The starting design is an antibody Fv directed at a cysteine-rich secretory protein family protein from Variovorax sp. 770b2. Numbering runs sequentially along each chain, without an antibody numbering scheme. All structures and outcomes here are computed, and none is measured.

Target: MAPIAPVAPAAPAVAPATPPATSSTDLPKTAFQQEALDAHNKARAEEGKGLSSLKWSAKLQTDAQAWADQCAFSHQVPAGEGQNLFATSKPTATASEAVHDWMTEKAGYTYGAAGGTCVPGKMCGHYTQVIWQDTTEVGCAVKTCETMKDGISPGTILVCNYSPAGNFIGRPPYRAQ

Starting design: VH: QVQLVQSGAEVKKPGSSVKVSCKASGGSLSDYPLSWVRQAPGQGLEWMGWINSGFGKTNYAQKFQGRVIITADESSNTAYMELNSLKSEDTAVYYCAKNRDIKKLQRGQSSGYALDIWGQGTMVTVSS VL: DIVLTQTPLSLPVSLGDQASISCRSSQSLSDLDGKSKFHWYLQKPGQSPKLLIYKASFRASGVPDRFSGSGSGTDFTLKISRVEAEDLGVYFCSQEVGGNRLTFGAGTKLELK

Here is the predicted structure of the unmutated complex.
Amino acid sequence: MAPIAPVAPAAPAVAPATPPATSSTDLPKTAFQQEALDAHNKARAEEGKGLSSLKWSAKLQTDAQAWADQCAFSHQVPAGEGQNLFATSKPTATASEAVHDWMTEKAGYTYGAAGGTCVPGKMCGHYTQVIWQDTTEVGCAVKTCETMKDGISPGTILVCNYSPAGNFIGRPPYRAQ
Amino acid sequence: QVQLVQSGAEVKKPGSSVKVSCKASGGSLSDYPLSWVRQAPGQGLEWMGWINSGFGKTNYAQKFQGRVIITADESSNTAYMELNSLKSEDTAVYYCAKNRDIKKLQRGQSSGYALDIWGQGTMVTVSS
Amino acid sequence: DIVLTQTPLSLPVSLGDQASISCRSSQSLSDLDGKSKFHWYLQKPGQSPKLLIYKASFRASGVPDRFSGSGSGTDFTLKISRVEAEDLGVYFCSQEVGGNRLTFGAGTKLELK
């Protein structure tokens, strides 16, 4: 077994900020936010690995919204958070659509206890973040952008942030037990 | 898979207009930007413009500004390129082509919007 | 505006040869990696252009691994390790120039000696 892990880049290079004092156990406030939470938890349940449901986080939603509002199709995330992006040339995007697309990456992923592998030339890191066992919280935002940097312009960007971050090099998304 | 099928060849007189159609199948035209590119006989490729029909936006190359109109009809899943005030130098094969719809990125990568699906081309001949 | 200069404009080969085609952009890309906006197309005789390489180095679907692309910034290269008859045609480089606008090089005709 020669694993080629579908790993995210190393943790952000910036120094840690002072941790926020806020609780991470808020409830979704909009239909979009509820759909985002439900889609993640449906995917995690369907994995069949005993994965816990994620909780919604107002802080992660705020972080995701702040990035989505920049209308830039690139990653930027606070230290300790993970991030998945979805973009489309349509003026709208649903959370179900985004999670569905991320989960299609499973077809190219091979599990490995020391980190899995991904078919060369494909992406698997969105899938592995969605189902990352040790991630406990999610927050998502969506923005319709009349002008998009580094992407299809105009376009719509959907951002989900995760805590704790997943996709550490050399680690599997879940432990086989 | 998306497929793009264009209307048939046309012969036009100078000063007239031509409207070339591009019918999409295998997906909605509103899901991706669509470009028009032309190629004069024995020449290279020349980008004319694109449409994002979901937003109702167009963008035209400066050379064609004022002469080209790109539209889409969502109900027929068909895009159109109209070129007005035709001249003999407008004799070319006209292609519609779909931009890659890059929906996701790994960290540290940038998007890239190549033309991944092309129509078969429509020959437009402008002669007296 | 950005001008793409391809060299050579004509490349005579024998089947089985290695081939190399260069494209130089008049301006460096302003994106993160200097190559995500650069692409290669192949137009075989009597056919529409087809995407060959995107983002300077990624092969499009169905493109054999004898094709490879490289470069960043202003200098880009397409290589064919062993030319086959189906590879004959005109190769175009292309660069995105902001606002999802595109420009093309003049083309390199790969042809038998």
């Amino acid at each position: 077994m020669a694993p080629i892990a579908p790993v995210a880049p190393a943790a952000p290079a910036v120094a840690p900020a002072t941790p926020p004092a806020t609780s991470s156990t808020d409830l979704p406030k909009t239909a979009f936010q509820q759909e985002a939470l439900d889609a993640h938890n449906k995917a995690r349940a369907e994995e069949g690995k005993g994965l816990s449901s994620l909780k919604w986080s107002a802080k992660l939603q705020t972080d995701a919204q702040a990035w989505a509002d920049q209308c830039a199709f690139s990653h930027q995330v606070p230290a300790g958070e993970g991030q998945n992006l979805f973009a489309t040339s349509k003026p709208t995007a649903t959370a179900s659509e985004a999670v569905h697309d991320w989960m299609t990456e499973k077809a190219g992923y091979t599990y490995g206890a020391a980190g899995g592998t991904c078919v060369p030339g494909k992406m698997c890191g969105h899938y592995t973040q969605v189902i990352w066992q040790d991630t406990t919280e999610v927050g998502c935002a969506v923005k319709t952008c009349e002008t998009m940097k580094d992407g299809i312009s105009p376009g719509t960007i959907l951002v989900c942030n995760y805590s704790p971050a997943g996709n550490f090099i050399g680690r599997p998304p879940y432990r086989a037990q | 898979q998306v497929q793009l099928v264009q209307s048939g060849a046309e012969v036009k007189k100078p000063g007239s207009s031509v409207k070339v159609s591009c019918k999409a199948s295998g997906g909605s035209l509103s899901d991706y930007p669509l470009s028009w590119v032309r190629q004069a006989p024995g020449q290279g490729l020349e980008w004319m413009g694109w449409i994002n029909s979901g937003f109702g936006k167009t963008n035209y190359a400066q050379k064609f500004q004022g002469r080209v109109i790109i539209t889409a009809d969502e109900s027929s899943n068909t895009a159109y390129m109209e070129l007005n005030s035709l001249k003999s130098e407008d004799t070319a094969v006209y292609y519609c082509a779909k931009n890659r719809d890059i929906k996701k990125l790994q960290r540290g990568q940038s998007s890239g919007y190549a033309l991944d699906i092309w129509g078969q081309g429509t020959m437009v001949t402008v002669s007296s | 505006d950005i001008v793409l200069t391809q060299t050579p404009l004509s490349l005579p080969v024998s089947l089985g040869d290695q081939a190399s085609i260069s494209c130089r952009s008049s301006q460096s890309l302003s994106d993160l990696d200097g190559k995500s906006k650069f692409h290669w197309y192949l137009q075989k005789p009597g056919q529409s252009p087809k995407l060959l390489i995107y983002k300077a180095s990624f092969r499009a679907s169905g493109v054999p691994d004898r094709f490879s692309g490289s470069g960043s910034g202003t200098d880009f290269t397409l290589k064919i390790s062993r030319v086959e008859a189906e590879d004959l045609g005109v190769y175009f480089c292309s660069q995105e120039v902001g606002g999802n606008r595109l420009t093309f090089g003049a083309g390199t005709k790969l042809e038998l000696k």

The heavy chain makes most of the contact. Its CDR-H3 loop lies across target F73, F86 and I152, with heavy-chain K104 forming salt bridges to target D101 and E105. CDR-H1 and CDR-H2 gather around target S89 and P154, while light-chain N100 hydrogen-bonds to the backbone of target G151 and S153. This design is the first lead.

Round 1 makes heavy-chain S30G+S111G. S30 grazes target S89 and K90, while S111 rests against target F73 and hydrogen-bonds to the D150 backbone. The pair is a predicted loss for binding. G111 bonds to target D150 through its own backbone but gives up F73. Losing that contact and loosening the loop may both cost something.

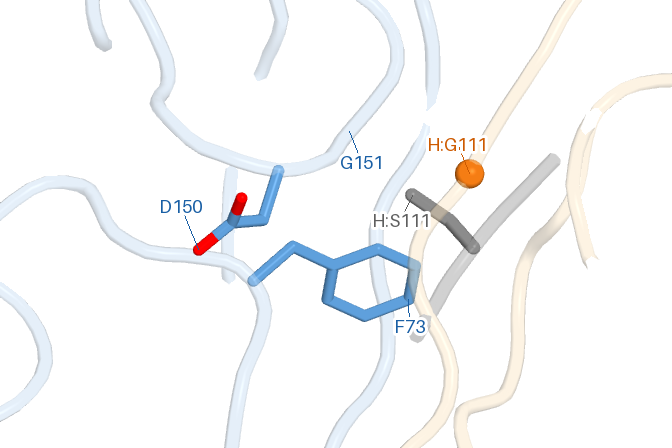
Heavy-chain S111G near target F73, D150 and G151, with the old side chain gray, the new one orange and target residues blue. These views use one predicted model apiece and draw its polar contacts as dashes; the text follows the consensus of the predictions, so the two can differ.

Round 2 tries heavy-chain N52Y+F55P. N52 hydrogen-bonds to the backbone of target S89 and P154, and F55 covers target S89–P91, T144, P154 and G155. The modelled hold on the target is much looser. The complex can no longer be placed reliably, so new contacts are unknown. Plausibly, tyrosine crowds the site and proline cannot replace the broad aromatic ring.

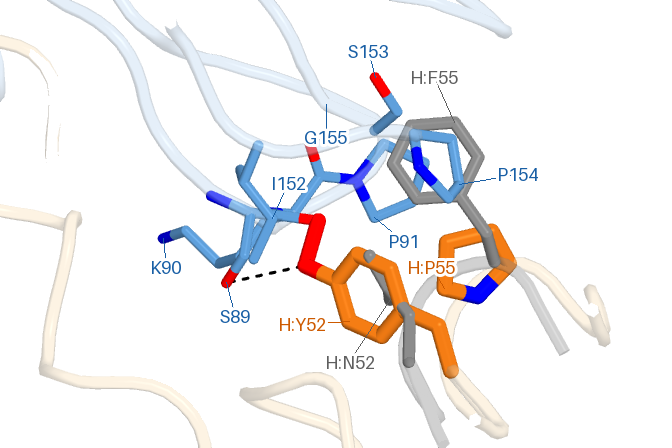
Heavy-chain N52Y+F55P beside target S89–P91 and I152–G155.

Round 3 combines heavy-chain S30D+K103D+R107M. S30 sits at the interface rim, K103 lies against target F86 with a backbone bond to A87, and R107 touches target H75. The variant shows sharply reduced predicted binding. M107 keeps H75 and D103 keeps the backbone bond, but the F86 contact disappears. A short, charged side chain probably suits these nonpolar surroundings poorly, though the edits are not separated.

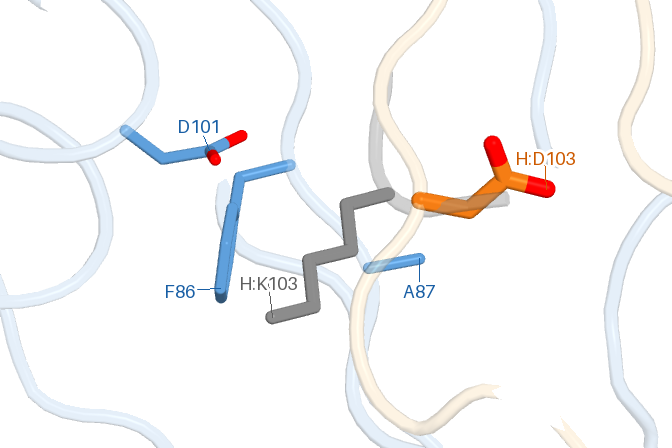
Heavy-chain K103D with target F86, A87 and D101.

Round 4 makes heavy-chain N99Q+Y113D. N99 only brushes target I152, whereas Y113 leans on target G151 and I152 and hydrogen-bonds to the I152 backbone. The computed grip is far looser than before. No dependable binding arrangement emerges. Replacing an aromatic ring with a carboxylate beside an isoleucine is a likely cause.

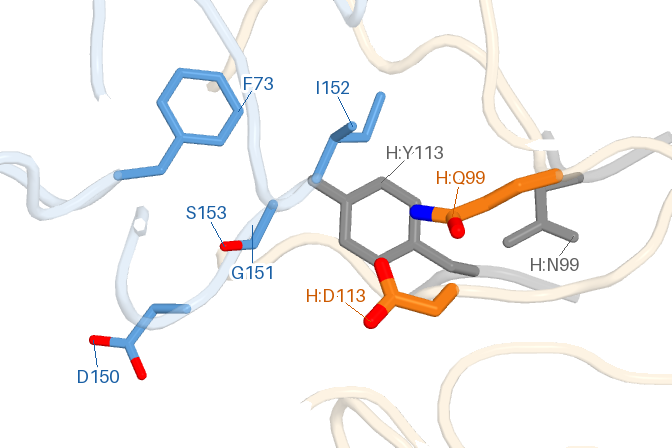
Heavy-chain N99Q+Y113D near target F73 and D150–S153.

Round 5 tests heavy-chain K103R+S111Y, at the residues touching target F86 and F73, respectively. With these installed, the design is expected to be an inferior binder. R103 keeps its predecessor's contacts and also reaches target D101, but Y111 loses the bond to target D150 and only skims F73. The tyrosine may be too large for the serine's niche.

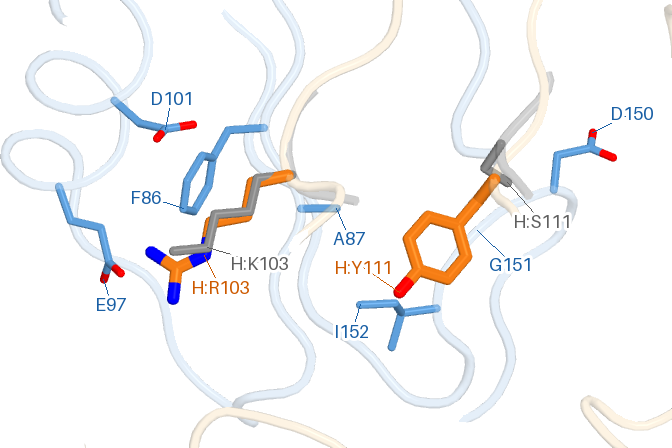
Heavy-chain K103R+S111Y with target F86, A87, D101 and D150–I152.

Round 6 pairs heavy-chain K103L with light-chain D33N. K103 contacts target F86 and A87, and D33 has no lasting contact. If both edits are made, the design is predicted to bind better. L103 retains the A87 backbone bond and trades F86 for target F73, G151 and I152, a nonpolar patch well suited to leucine. N33, whose amide can donate a hydrogen bond, engages the target F73 backbone and touches S74. Either edit could explain the gain, and both enter the current lead.

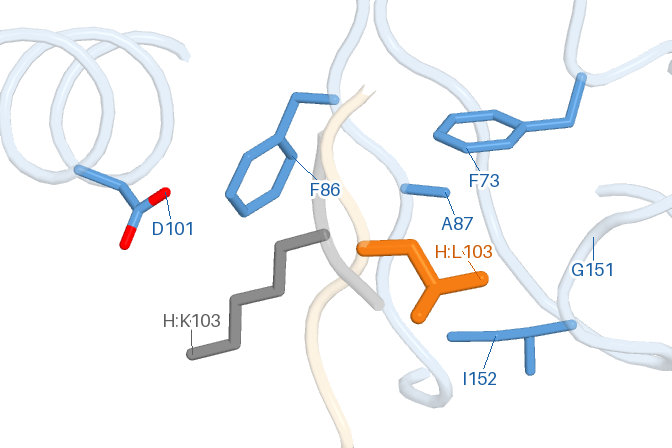
Heavy-chain K103L among target F73, F86, A87, G151 and I152.

Round 7 joins heavy-chain R100W to light-chain F58Q. R100 grazes target I152, and F58 in the current lead rests on target G121. The combination is a computed loss for binding. W100 gains nothing from its bulk, Q58 loses the G121 contact, and light-chain D31 now sits near the like-charged target D150. The lost aromatic contact may contribute.

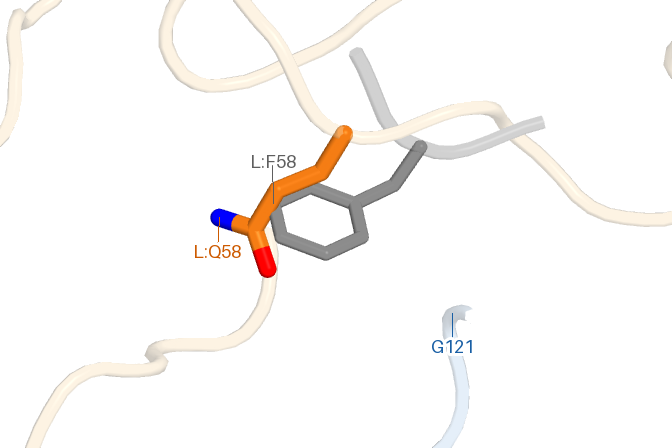
Light-chain F58Q beside target G121.

Round 8 makes heavy-chain R100T+I102R. R100 is marginal at target I152, while I102, which began against target F73, now lies on F86. The modelled hold becomes tighter. T100 remains marginal, but R102 keeps F86 and adds a salt bridge to target D101. Arginine's long chain and charged tip can serve both partners, which probably helps. Light-chain D31 again approaches target D150, so that proximity does not rule out a gain. Both edits join the current lead.

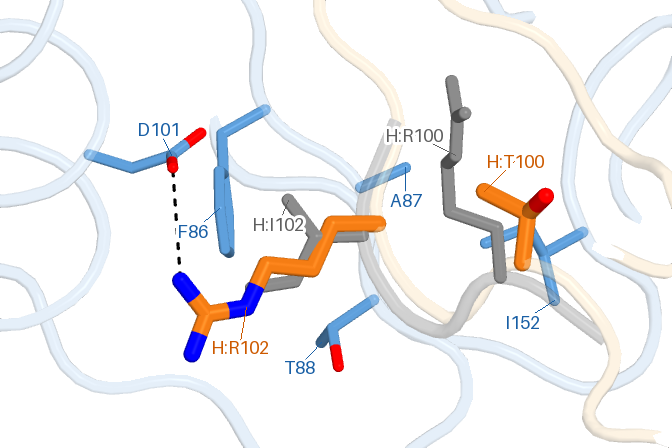
Heavy-chain R100T+I102R with target F86–T88, D101 and I152.

Round 9 combines heavy-chain Y32F+L103G+Y113D. Y32 now only brushes target S89, L103 fills the patch at target F73, G151 and I152, and Y113 touches I152. The variant shows greatly reduced predicted binding. F32 stays peripheral, G103 retains only its backbone bond, and D113 makes just glancing contact. Removing both side chains that cover target I152 likely does the damage.

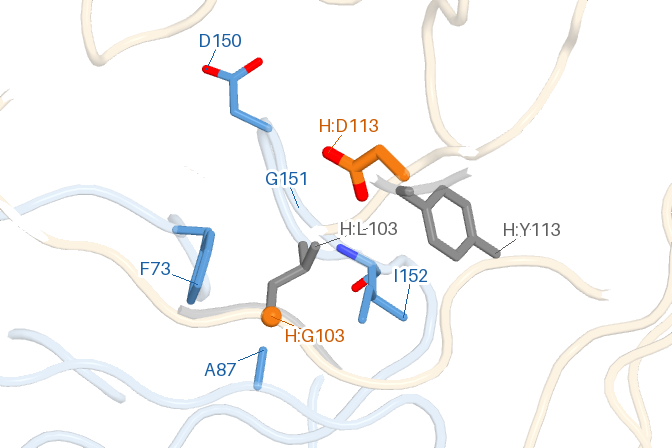
Heavy-chain L103G+Y113D near target F73, A87 and D150–I152.

Round 10 tries heavy-chain F55L+L105D. F55 spans the target surface around P91 and P154. L105 nestles among target F73, S74, H75 and L85, with backbone bonds to H75 and H126. The expected grip is much looser than before. The model finds no trustworthy placement. Shrinking one hydrophobic contact while putting a charge into another would plausibly destabilize the complex.

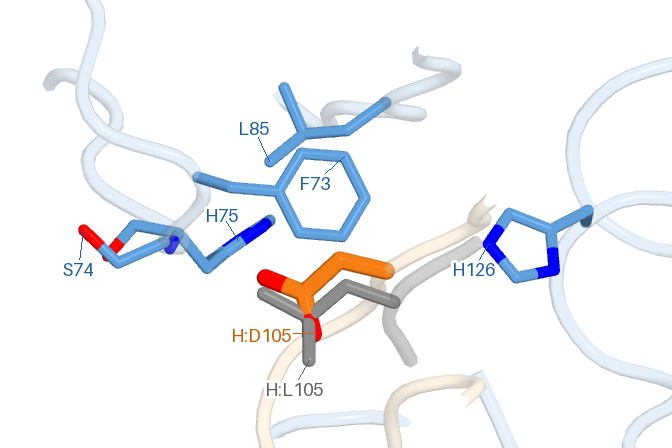
Heavy-chain L105D with target F73–H75, L85 and H126.

Round 11 makes light-chain L32S+G98E+G99L. L32 touches target K149 and D150, bonding to D150 through its backbone, and neither glycine holds a steady contact. With these installed, the design is predicted to be a superior binder. S32 keeps the backbone bond and adds one from its hydroxyl to target D150. L99 reaches target T147, while E98 remains out of contact. The polar match and added packing probably help, and all three edits pass into the current lead.

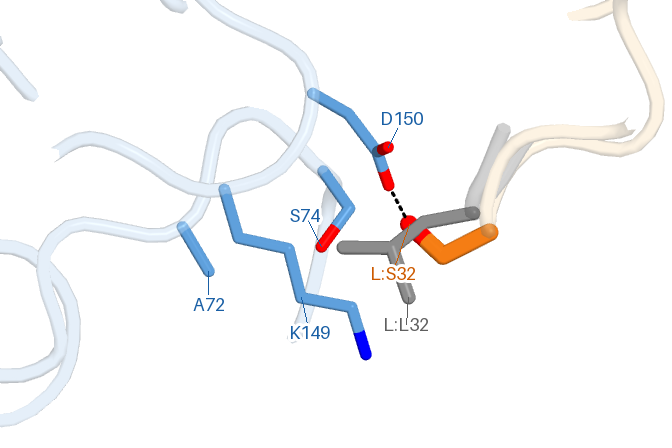
Light-chain L32S near target A72, S74, K149 and D150.

Round 12 tests heavy-chain S30W+L103D. S30 skims target K90, and L103 occupies the patch at target F73, G151 and I152. If these edits are made, the design is expected to bind worse. W30 stays peripheral. D103 still touches F73 and I152 and bonds to target A87, but loses G151. Similar contacts can hide poorer chemistry, since burying a carboxylate against nonpolar groups is likely to be costly.

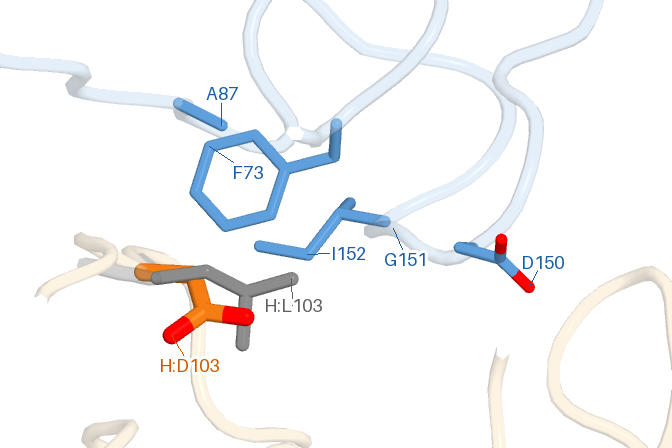
Heavy-chain L103D with target F73, A87 and D150–I152.

Round 13 pairs heavy-chain D101P with light-chain L99F. The backbone of heavy-chain D101 bonds to target T88 and S89, and L99 touches target T147. The pair is a predicted loss for binding. F99 keeps T147 and P101 keeps S89, but the T88 bond is gone. Proline has no backbone NH and restricts the loop's shape, either of which could explain this.

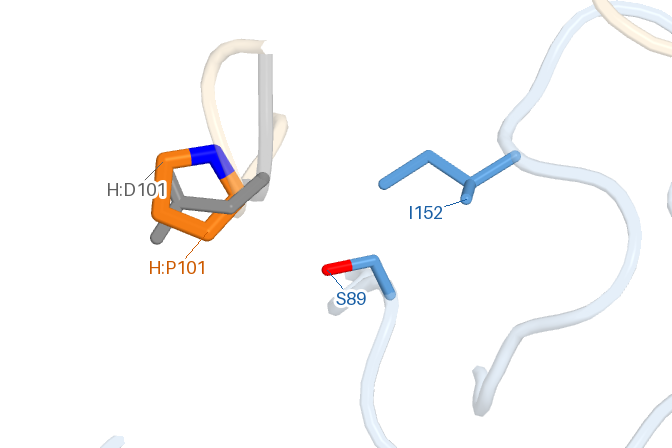
Heavy-chain D101P beside target S89 and I152.

Round 14 makes heavy-chain D31Y+F55P. D31 bonds through its backbone to target S89 and touches K90, next to the surface that F55 covers. The computed hold is far looser. As in round 2, which also carried F55P, the binding arrangement is too uncertain to read. That recurrence points to the proline without clearing D31Y.

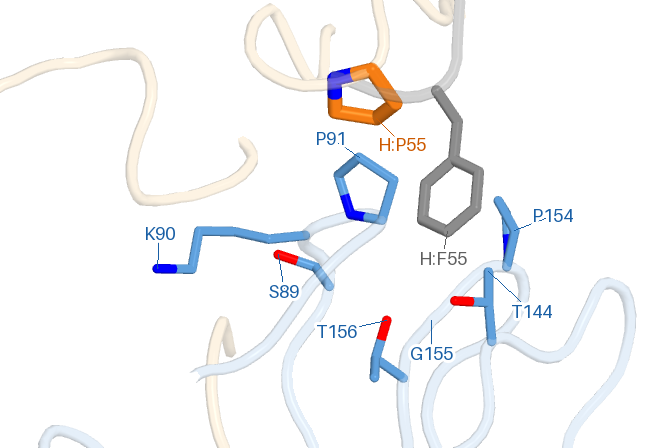
Heavy-chain F55P with target S89–P91, T144 and P154–T156.

Round 15 tries heavy-chain F55L+L105N. F55 covers the target around P91 and P154, and L105 sits among target F73–H75 and L85. The variant shows sharply reduced predicted binding. L55 touches only P91 and P154. N105 keeps its backbone bonds and its contact with F73 and L85, and adds a hydrogen bond to the F73 backbone, but no longer packs against S74 or H75. The new bond apparently cannot repay the lost nonpolar coverage.

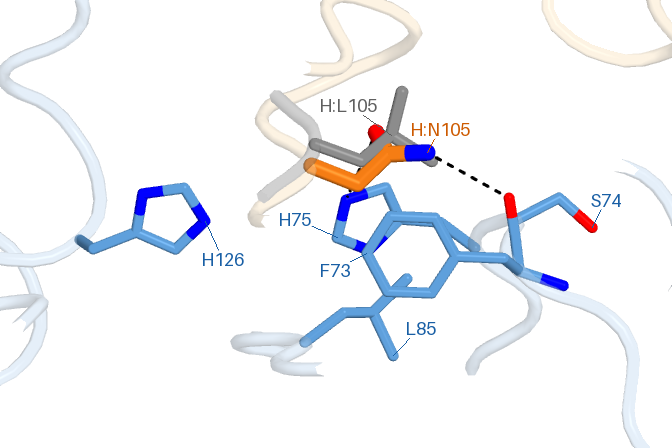
Heavy-chain L105N with target F73–H75, L85 and H126.

The best design overall is the lead from round 11, carrying heavy-chain R100T+I102R+K103L and light-chain L32S+D33N+G98E+G99L. It is predicted to bind far better than the start, and its interface is modelled with confidence.

Final design: VH: QVQLVQSGAEVKKPGSSVKVSCKASGGSLSDYPLSWVRQAPGQGLEWMGWINSGFGKTNYAQKFQGRVIITADESSNTAYMELNSLKSEDTAVYYCAKNTDRLKLQRGQSSGYALDIWGQGTMVTVSS VL: DIVLTQTPLSLPVSLGDQASISCRSSQSLSDSNGKSKFHWYLQKPGQSPKLLIYKASFRASGVPDRFSGSGSGTDFTLKISRVEAEDLGVYFCSQEVELNRLTFGAGTKLELK

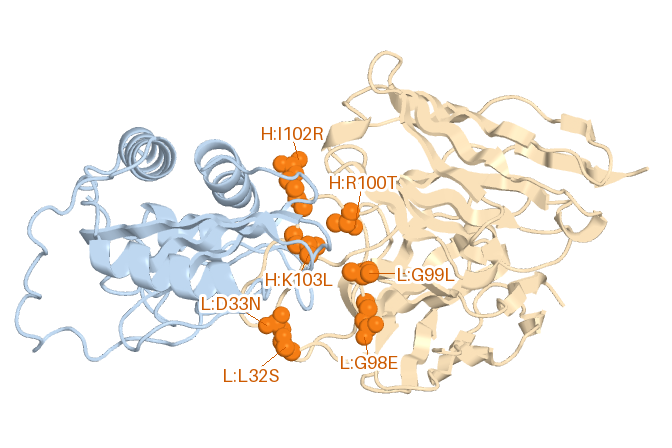
The final complex, with the target pale blue, the binder pale orange and side chains that differ from the start as orange spheres.

The predictions favor a nonpolar core, although edits always came in groups and each position's role is inferred. That means leucine at heavy-chain 103 against target F73, G151 and I152, leucine at heavy-chain 105 beside target F73 and L85, and aromatic rings at heavy-chain 55 and 113 over target P154 and I152, respectively.

Around that core, they favor matched polar partners. Heavy-chain R102 and K104 meet target D101, with K104 also reaching E105, and heavy-chain K57 pairs with target E146. Light-chain S32 and N33 offer hydrogen bonds to target D150 and the F73 backbone, while light-chain L99 adds packing at target T147. The CDR-H3 backbone bonds to target A87–S89 are worth preserving.

The predictions disfavor aspartate at heavy-chain 103, 105 or 113, smaller or more polar replacements for the core side chains, and proline at heavy-chain 55 or 101. Extra bulk at heavy-chain 30, 100 or 111 finds no firm contact with this target.